# Editing a nanobody against a MazEF toxin

The starting design was a 126-residue nanobody modelled against the mRNA-degrading endonuclease toxin of a MazEF toxin-antitoxin module from Actinomycetes.

Target sequence: MTKFARGQVWRADVPFNDEPAAGKYRPVVVIGISKFGNDEDGVLLVVPVTSFGDGGSPRNGDVVIDDHSQAGLKGRSWARARRLWGLSPRALDAQKGSTGTVSPEVMSAILTEVEKLF

Starting nanobody: DVQLVESGGGLVQAGGSLRLSCAASGFTFSKSIMYWGRQAPGKGREWVSGISFDGGNTAYASSVKGRFTISRDNAKNTLYLQMNNLKPEDTALYYCVKLIIEKPGSSGKLVIKLYWGQGTQVTVSS

The two are predicted to dock like this:
């Protein structure tokens, strides 16, 4: 059974409003875990990761991921805290597993931006 | 106080449809991530579907994807689950669930909790 931890980066099926439900995986940072029972039946609180290659640019509330290699990301990236999302662990790409972790400093910055939503 | 009241459950034959509603009060509904969960007889609680603040992002358990549609009406403080092509294995008590995110004192860490409604029974006969 997969164990999830805050700070882990996973690839997840996180559809955007203007995209078909095509099963496209995107990187996400796990920032919270709440279980219904076992680890596979809970909800993960995540923020999506955006990179230059995805056609994105930094937005208000984005957090730079300074050590993208540690996070298992190929290049310059931002955690998009304003796109906070809850998803089933079943939406994660279990075959690849966690690709890495963000630093404690990045995690703290993400939580600071998420807190502004409330 | 937070209140979630589910309705729309009932007895339906396999292949049929039901639409569940959840009336929400006691919090700012439009600022809440919402879910549907369920509990089948003799099993633990299971996540079914989730929806973002504005309804722009939805997610589904693989067992219901393509058959169930989650939606919300923020003006009416109401969460919905349209269930089509129902199967006997969908028989369960269905819950509206609010994600609660709290800021503990000076720690800066977020605490994540779930608030569950009382549920509405869905029974799918073969």
């Amino acid at each position: 059974m997969t164990k999830f931890a805050r700070g882990q980066v996973w690839r997840a099926d996180v559809p955007f409003n203007d995209e078909p439900a095509a099963g496209k995986y995107r990187p996400v940072v796990v920032i919270g875990i709440s279980k219904f029972g076992n680890d596979e039946d809970g909800v993960l609180l995540v923020v999506p990761v955006t990179s230059f290659g995805d056609g994105g640019s930094p937005r208000n509330g984005d957090v730079v991921i300074d050590d993208h290699s540690q996070a298992g990301l190929k290049g310059r990236s931002w955690a998009r805290a304003r796109r906070l999302w809850g998803l089933s662990p079943r939406a994660l790409d279990a075959q690849k597993g966690s690709t890495g972790t963000v630093s404690p400093e990045v995690m703290s910055a993400i939580l600071t931006e998420v807190e502004k939503l409330f | 106080d937070v209140q979630l009241v589910e309705s729309g459950g009932g007895l339906v034959q396999a292949g049929g449809s039901l639409r569940l509603s959840c009336a929400a009060s006691g919090f700012t509904f439009s600022k809440s991530i919402m879910y549907w969960g369920r509990q089948a007889p003799g099993k633990g609680r299971e996540w079914v579907s989730g929806i973002s603040f504005d309804g722009g992002n939805t997610a589904y358990a693989s067992s219901v994807k393509g058959r169930f549609t989650i939606s919300r009406d923020n003006a009416k403080n109401t969460l919905y689950l349209q269930m089509n092509n129902l199967k006997p294995e969908d028989t369960a008590l269905y819950y509206c669930v609010k994600l609660i995110i709290e800021k503990p004192g000076s720690s800066g860490k977020l605490v994540i909790k779930l608030y569950w409604g009382q549920g509405t029974q869905v029974t799918v006969s073969s």

Numbering runs sequentially along each chain, without an antibody scheme. Binder Ile33, Ser52, Asn57 and Ala59 gathered around target Trp85, while framework residues Arg45, Trp47 and Trp116 met target Phe36. CDR3 stretched from the target's strand residues Ser34, Val43 and Leu45 to the helix bearing Leu111 and Glu115. All structures and binding outcomes here were predicted, not measured.

Each trial modified the best design so far, called the parent.

## 1. Gly56Ser

Gly56Ser in CDR2 was computed to be neutral and was not kept. Glycine had no consistent partner, and serine only grazed target Asn17.

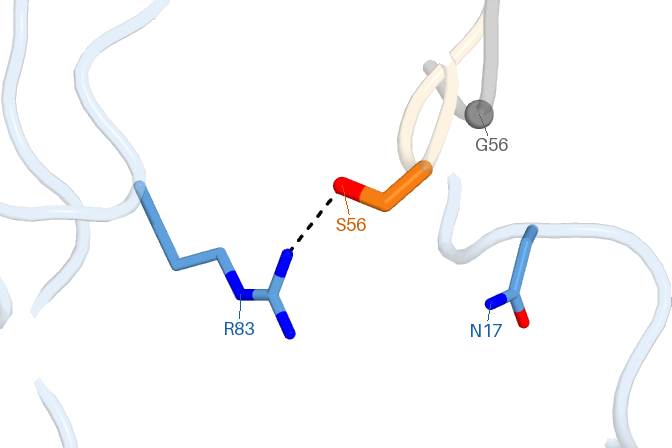
Gly56Ser near target Asn17 and Arg83, with the old residue in gray, the new in orange and the target in blue. Dashes in these pictures mark polar contacts in a single prediction; the text counts only contacts that most of the models share.

## 2. Ile33Thr/Tyr35Phe/Ile101Val/Leu110Gln

Ile33Thr/Tyr35Phe/Ile101Val/Leu110Gln was expected to hurt greatly and was discarded. In the parent's CDR1, Ile33 lay against target Trp85, and Tyr35 against target Val43 and Gly86. In CDR3, Ile101 met target Leu45 and Phe118, and Leu110 rested on the target helix. The variant could not be placed reliably, so lost nonpolar packing was only a possible cause.

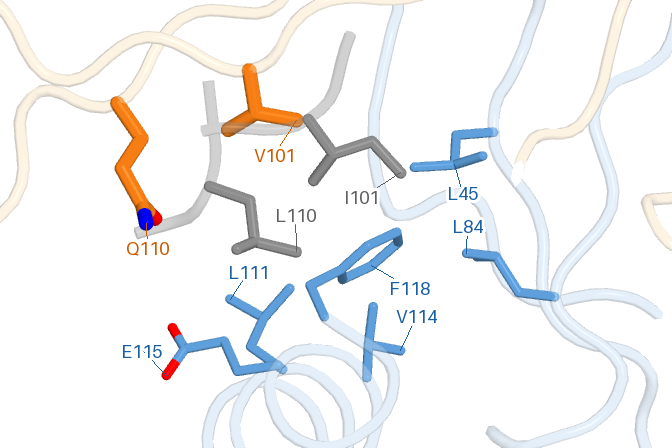
Leu110Gln and Ile101Val laid onto the parent's pose, near target Leu45, Leu111, Val114 and Phe118.

## 3. Asn57Ile

Asn57Ile in CDR2 was computed to be favorable and became the parent. Isoleucine kept asparagine's contact with target Trp85 and added Pro15, while binder Pro104 reached target Glu115. Removing a polar amide from beside two largely nonpolar rings may explain the gain.

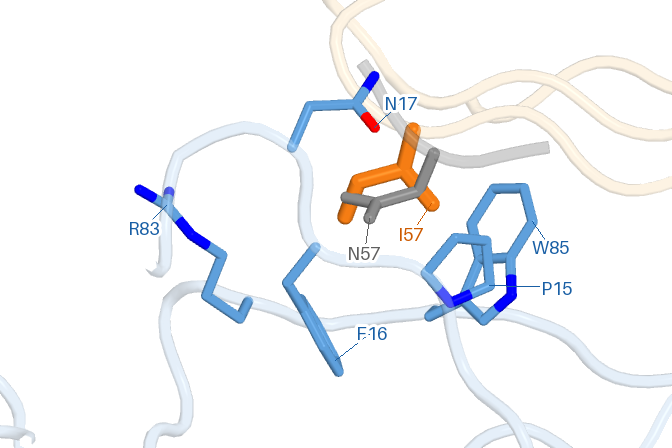
Asn57Ile with target Pro15, Phe16, Arg83 and Trp85.

## 4. Tyr35Arg/Thr58Phe/Leu110Ser/Leu114Phe

The parent stayed, because Tyr35Arg/Thr58Phe/Leu110Ser/Leu114Phe was computed to be strongly unfavorable. Binder Thr58 had been peripheral, but Tyr35 had contacted target Val43, Leu110 target Leu111, and Leu114 target Ser34, Phe36 and Val43. Charge, polarity or bulk may have disrupted these patches, but no dependable arrangement emerged and no single edit could be blamed.

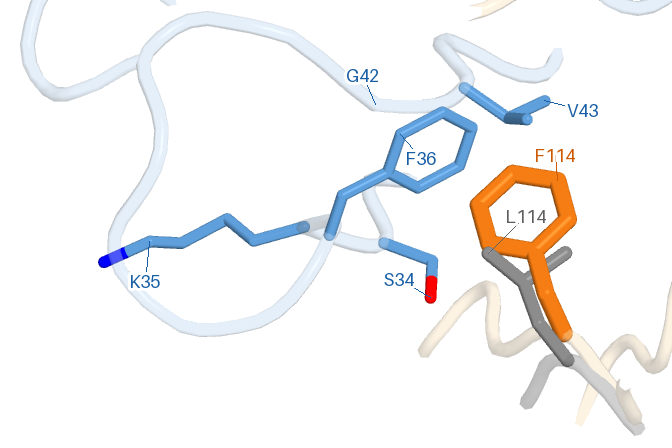
Leu114Phe laid onto the parent's pose, beside target Ser34, Phe36 and Val43.

## 5. Ile112Val

Ile112Val in CDR3 was expected to make little difference and was not adopted. Though one carbon smaller, valine still covered target Gly32, Ser34 and Leu45. Binder Pro104 lost target Glu115 at no evident cost.

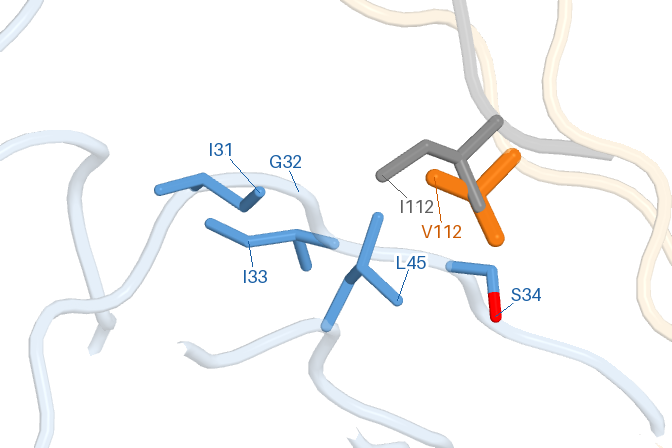
Ile112Val with target Gly32, Ser34 and Leu45.

## 6. Leu114Asn

Leu114Asn in CDR3 was expected to help and was carried forward with Ile57. Leucine had leaned on target Ser34, Phe36 and Val43, whereas asparagine formed a hydrogen bond to Ser34. Binder Tyr35, Trp47 and Phe53 gained target Phe36, Leu87 and Leu84, respectively, while binder Ser52 and Ile57 lost target Trp85 and Pro15. A small amide suits a serine partner, although the wider resettling may also have contributed.

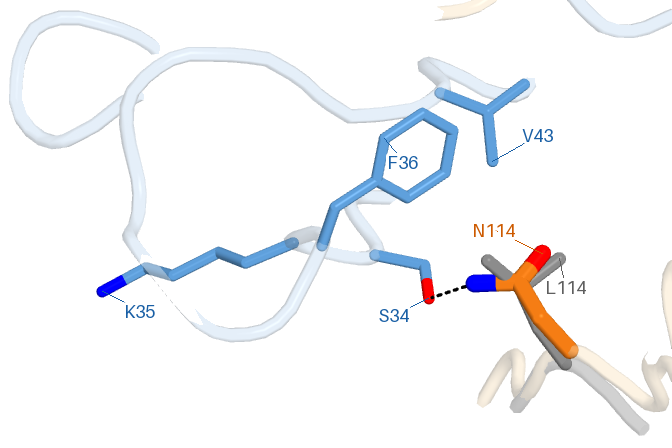
Leu114Asn with target Ser34, Lys35, Phe36 and Val43.

## 7. Lys31Tyr/Ile33Phe/Leu99Ser/Ile112Ala

Lys31Tyr/Ile33Phe/Leu99Ser/Ile112Ala was computed to be highly unfavorable and was dropped. Binder Lys31 had lacked a stable contact, while Ile33 had touched target Leu84 and Trp85. In CDR3, Leu99 had covered target Val43, and Ile112 target Gly32 through Ser34 and Leu45. Shrinking both could have exposed the strands, and phenylalanine could have crowded its site, but the modelled complex was too uncertain to tell.

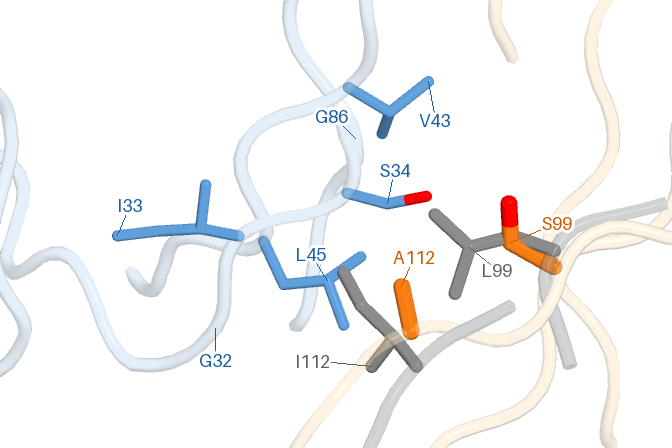
Ile112Ala and Leu99Ser with target Gly32, Ser34, Val43 and Leu45.

## 8. Gly108Pro

Gly108Pro in CDR3 was expected neither to help nor to hurt, so the parent remained. Both residues only brushed target Leu111. A new salt bridge between binder Lys103 and target Glu115 brought no clear benefit.

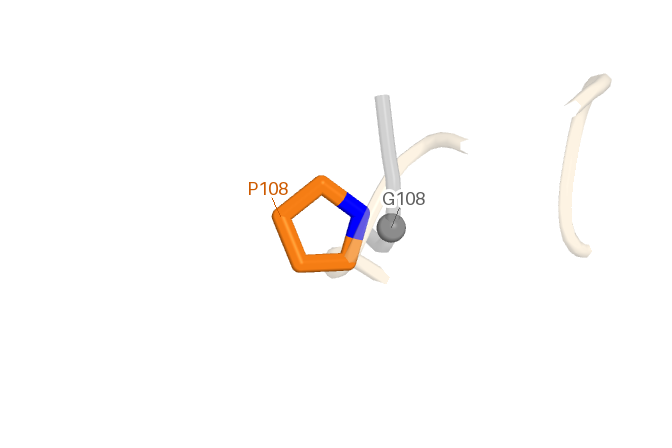
Gly108Pro, with no target residue close enough to draw.

## 9. Ile112Val

Repeated in the parent carrying Asn114, Ile112Val was again computed to be neutral and was left out. Valine lost target Ile33, kept Gly32, Ser34 and Leu45, and added a backbone hydrogen bond to Ser34. Either branched side chain appeared adequate.

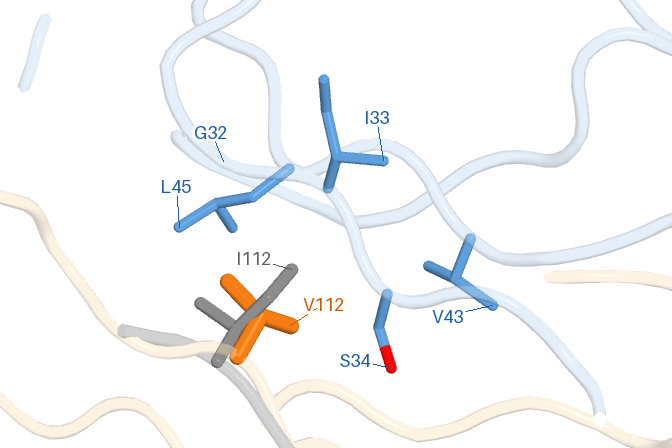
Ile112Val with target Gly32, Ile33, Ser34 and Leu45.

## 10. Ile33Val

Little change was expected from Ile33Val in CDR1, and the parent was retained. Valine preserved the contacts with target Leu84 and Trp85 and added Leu45, suggesting that a smaller nonpolar residue sufficed. The parent's salt bridge from binder Glu46 to target Arg90 disappeared.

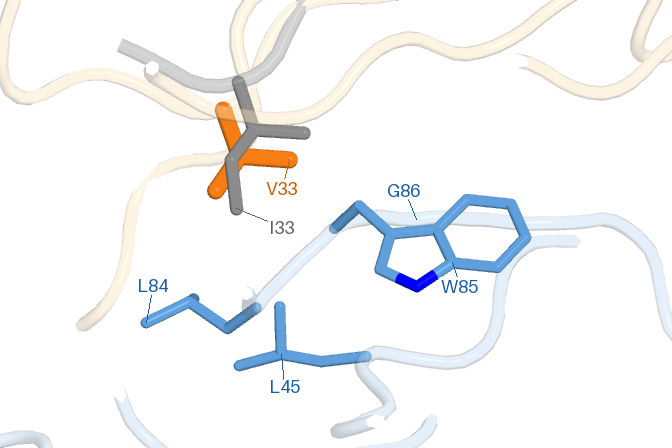
Ile33Val with target Leu45, Leu84, Trp85 and Gly86.

## 11. Tyr35Glu/Asp54Glu/Ile57Trp/Lys109Gln

Tyr35Glu/Asp54Glu/Ile57Trp/Lys109Gln was expected to hurt severely and was rejected. Binder Glu35 kept target Phe36 but lost Val43, and lengthening Asp54 in CDR2 coincided with loss of its salt bridge to target Arg83. Binder Trp57 kept target Trp85 but exchanged Phe16 and Arg83 for Pro15, while Gln109 in CDR3 largely withdrew from target Arg6. A carboxylate on a nonpolar patch and the broken ion pair were plausible causes, though neither was isolated.

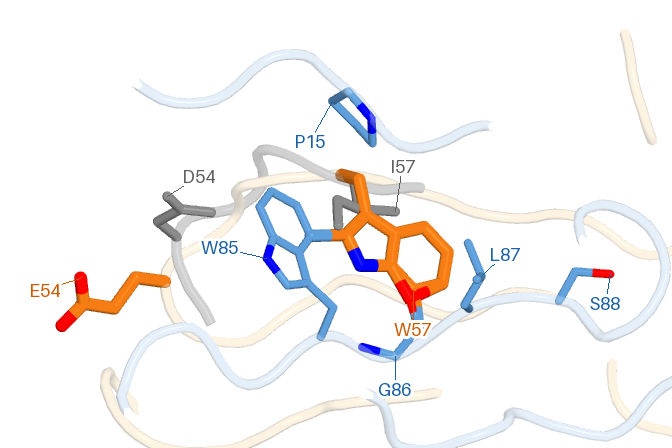
Ile57Trp and Asp54Glu, with the old binder laid onto the new pose, near target Pro15, Trp85 and Gly86.

## 12. Glu102Leu

Glu102Leu in CDR3 had essentially no computed effect and was not kept. Neither side chain engaged the target steadily, which probably explains the tolerance.

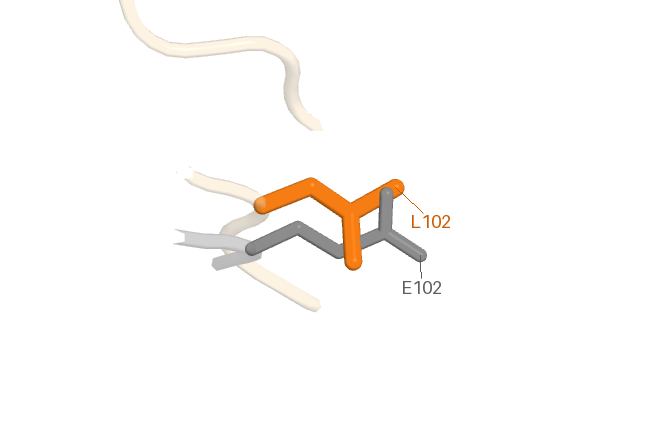
Glu102Leu, with no target residue within drawing range.

## 13. Tyr35Trp

Tyr35Trp in CDR1 was computed to be unfavorable, and tyrosine stayed. Both rings contacted target Phe36 and Val43. Binder Glu46 lost its bridge to target Arg90, but that also happened with neutral edits, so the contacts did not explain the result. The larger indole may have fitted less well.

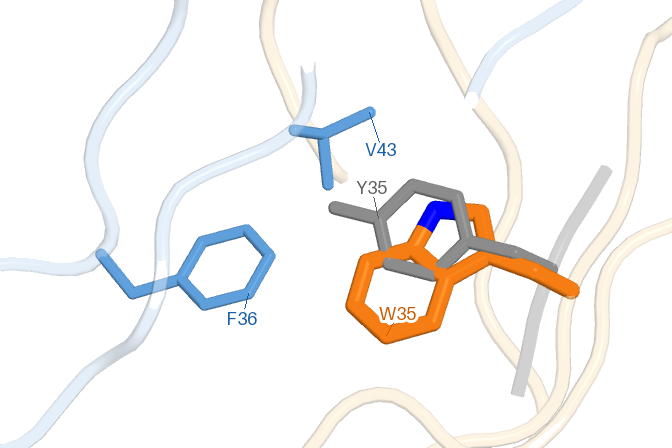
Tyr35Trp with target Phe36 and Val43.

## 14. Thr58Ser

No appreciable change was expected from Thr58Ser in CDR2, which was set aside. Threonine skimmed target Pro15, and serine added only marginal contacts with Asn17 and Trp85, consistent with a position at the rim.

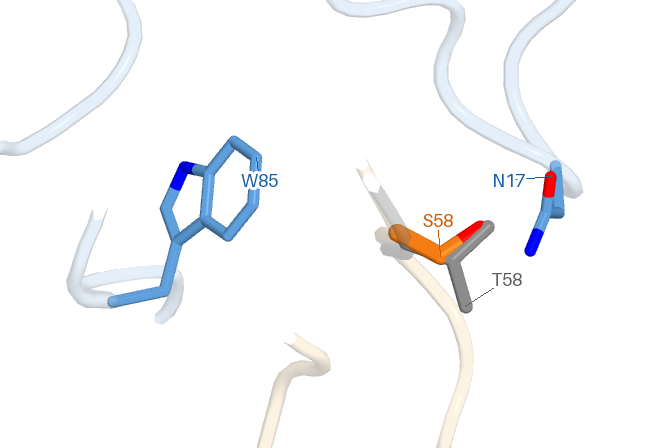
Thr58Ser with target Asn17 and Trp85.

## 15. Tyr35Asn

Tyr35Asn was computed to be strongly unfavorable and was discarded. Asparagine gave up target Phe36 and Val43 and scarcely reached Gly86. Binder Trp47 also lost its backbone hydrogen bond to target Asp41, and Lys109 its contact with target Arg6. A short polar side chain apparently could not replace the ring across this hydrophobic patch.

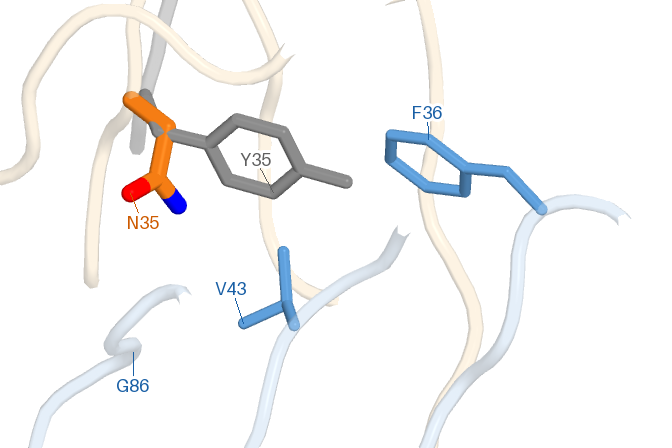
Tyr35Asn with target Phe36, Val43 and Gly86.

## 16. Ile57Gly

Ile57Gly was computed to be about neutral, leaving isoleucine in place. Packing against target Phe16, Arg83 and Trp85 gave way to faint contact with Pro15 and Trp85, and binder Phe53 lost target Leu84. The contacts did not account for this tolerance. The earlier gain here may have owed more to removing asparagine than to adding isoleucine, although the parents differed.

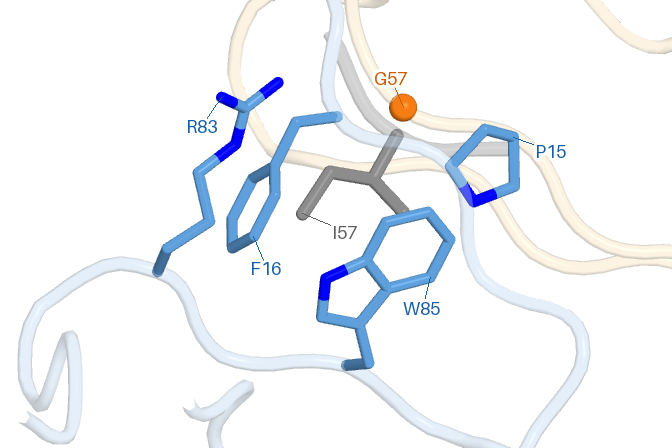
Ile57Gly with target Pro15, Phe16, Arg83 and Trp85.

## 17. Ile33Val/Phe53Leu/Ser107Thr/Gly108Pro

Ile33Val/Phe53Leu/Ser107Thr/Gly108Pro was expected to help, and all four edits were kept. In CDR2, Leu53 retained phenylalanine's contact with target Leu84 and added a hydrogen bond between their backbones. Binder Val33 gained target Leu45, and Trp47 hydrogen-bonded to the backbone of target Gly86. In CDR3, Thr107 had no steady partner and Pro108 only grazed the helix. Ile33Val and Gly108Pro had each been neutral alone, making Phe53Leu a plausible contributor, but no variant isolated it.

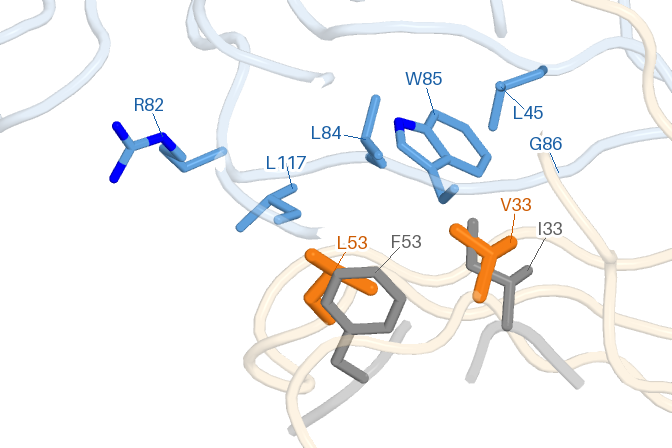
Ile33Val and Phe53Leu with target Leu45, Leu84, Trp85 and Leu117.

## The final design

The best design carried Ile33Val/Phe53Leu/Asn57Ile/Ser107Thr/Gly108Pro/Leu114Asn. It was computed to be far more favorable than the start, with a confidently predicted interface.

Final nanobody: DVQLVESGGGLVQAGGSLRLSCAASGFTFSKSVMYWGRQAPGKGREWVSGISLDGGITAYASSVKGRFTISRDNAKNTLYLQMNNLKPEDTALYYCVKLIIEKPGSTPKLVIKNYWGQGTQVTVSS

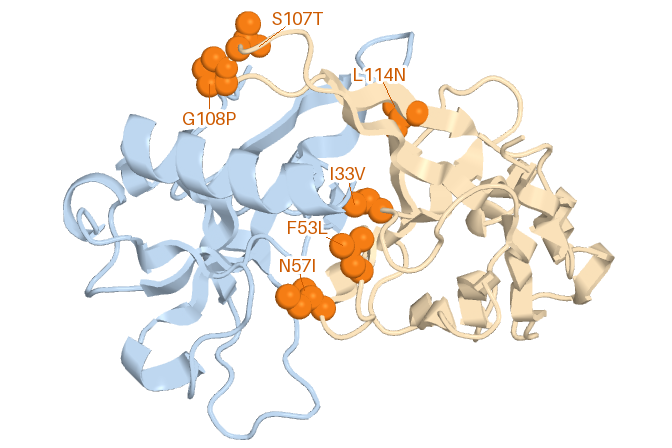
The final complex, with the target pale blue, the binder pale orange and side chains that differ from the start as orange spheres.

The predictions favor nonpolar coverage of target Phe36, Val43, Leu45, Leu84 and Trp85, supported by a few polar links. The clearest binder preferences are tyrosine at 35, against target Phe36 and Val43, and asparagine over leucine at 114, beside target Ser34. Binder positions 33 and 112 accept isoleucine or valine. Position 57 favors isoleucine over asparagine, although glycine is tolerated.

The best model also places binder Trp47 and Trp116 on target Phe36, pairs the backbone of Leu53 with target Leu84, and links Asp54 to target Arg83. Its aliphatic Leu99, Ile101 and Leu110 cover the target's strands and helix. None of these positions was tested alone.

The predictions argue against a short polar residue or a larger ring at binder position 35 and, less specifically, against changing several hydrophobic contact residues at once in ways that add polarity or remove bulk. The single edits tried at peripheral positions 56, 58, 102 and 108 offered no predicted advantage.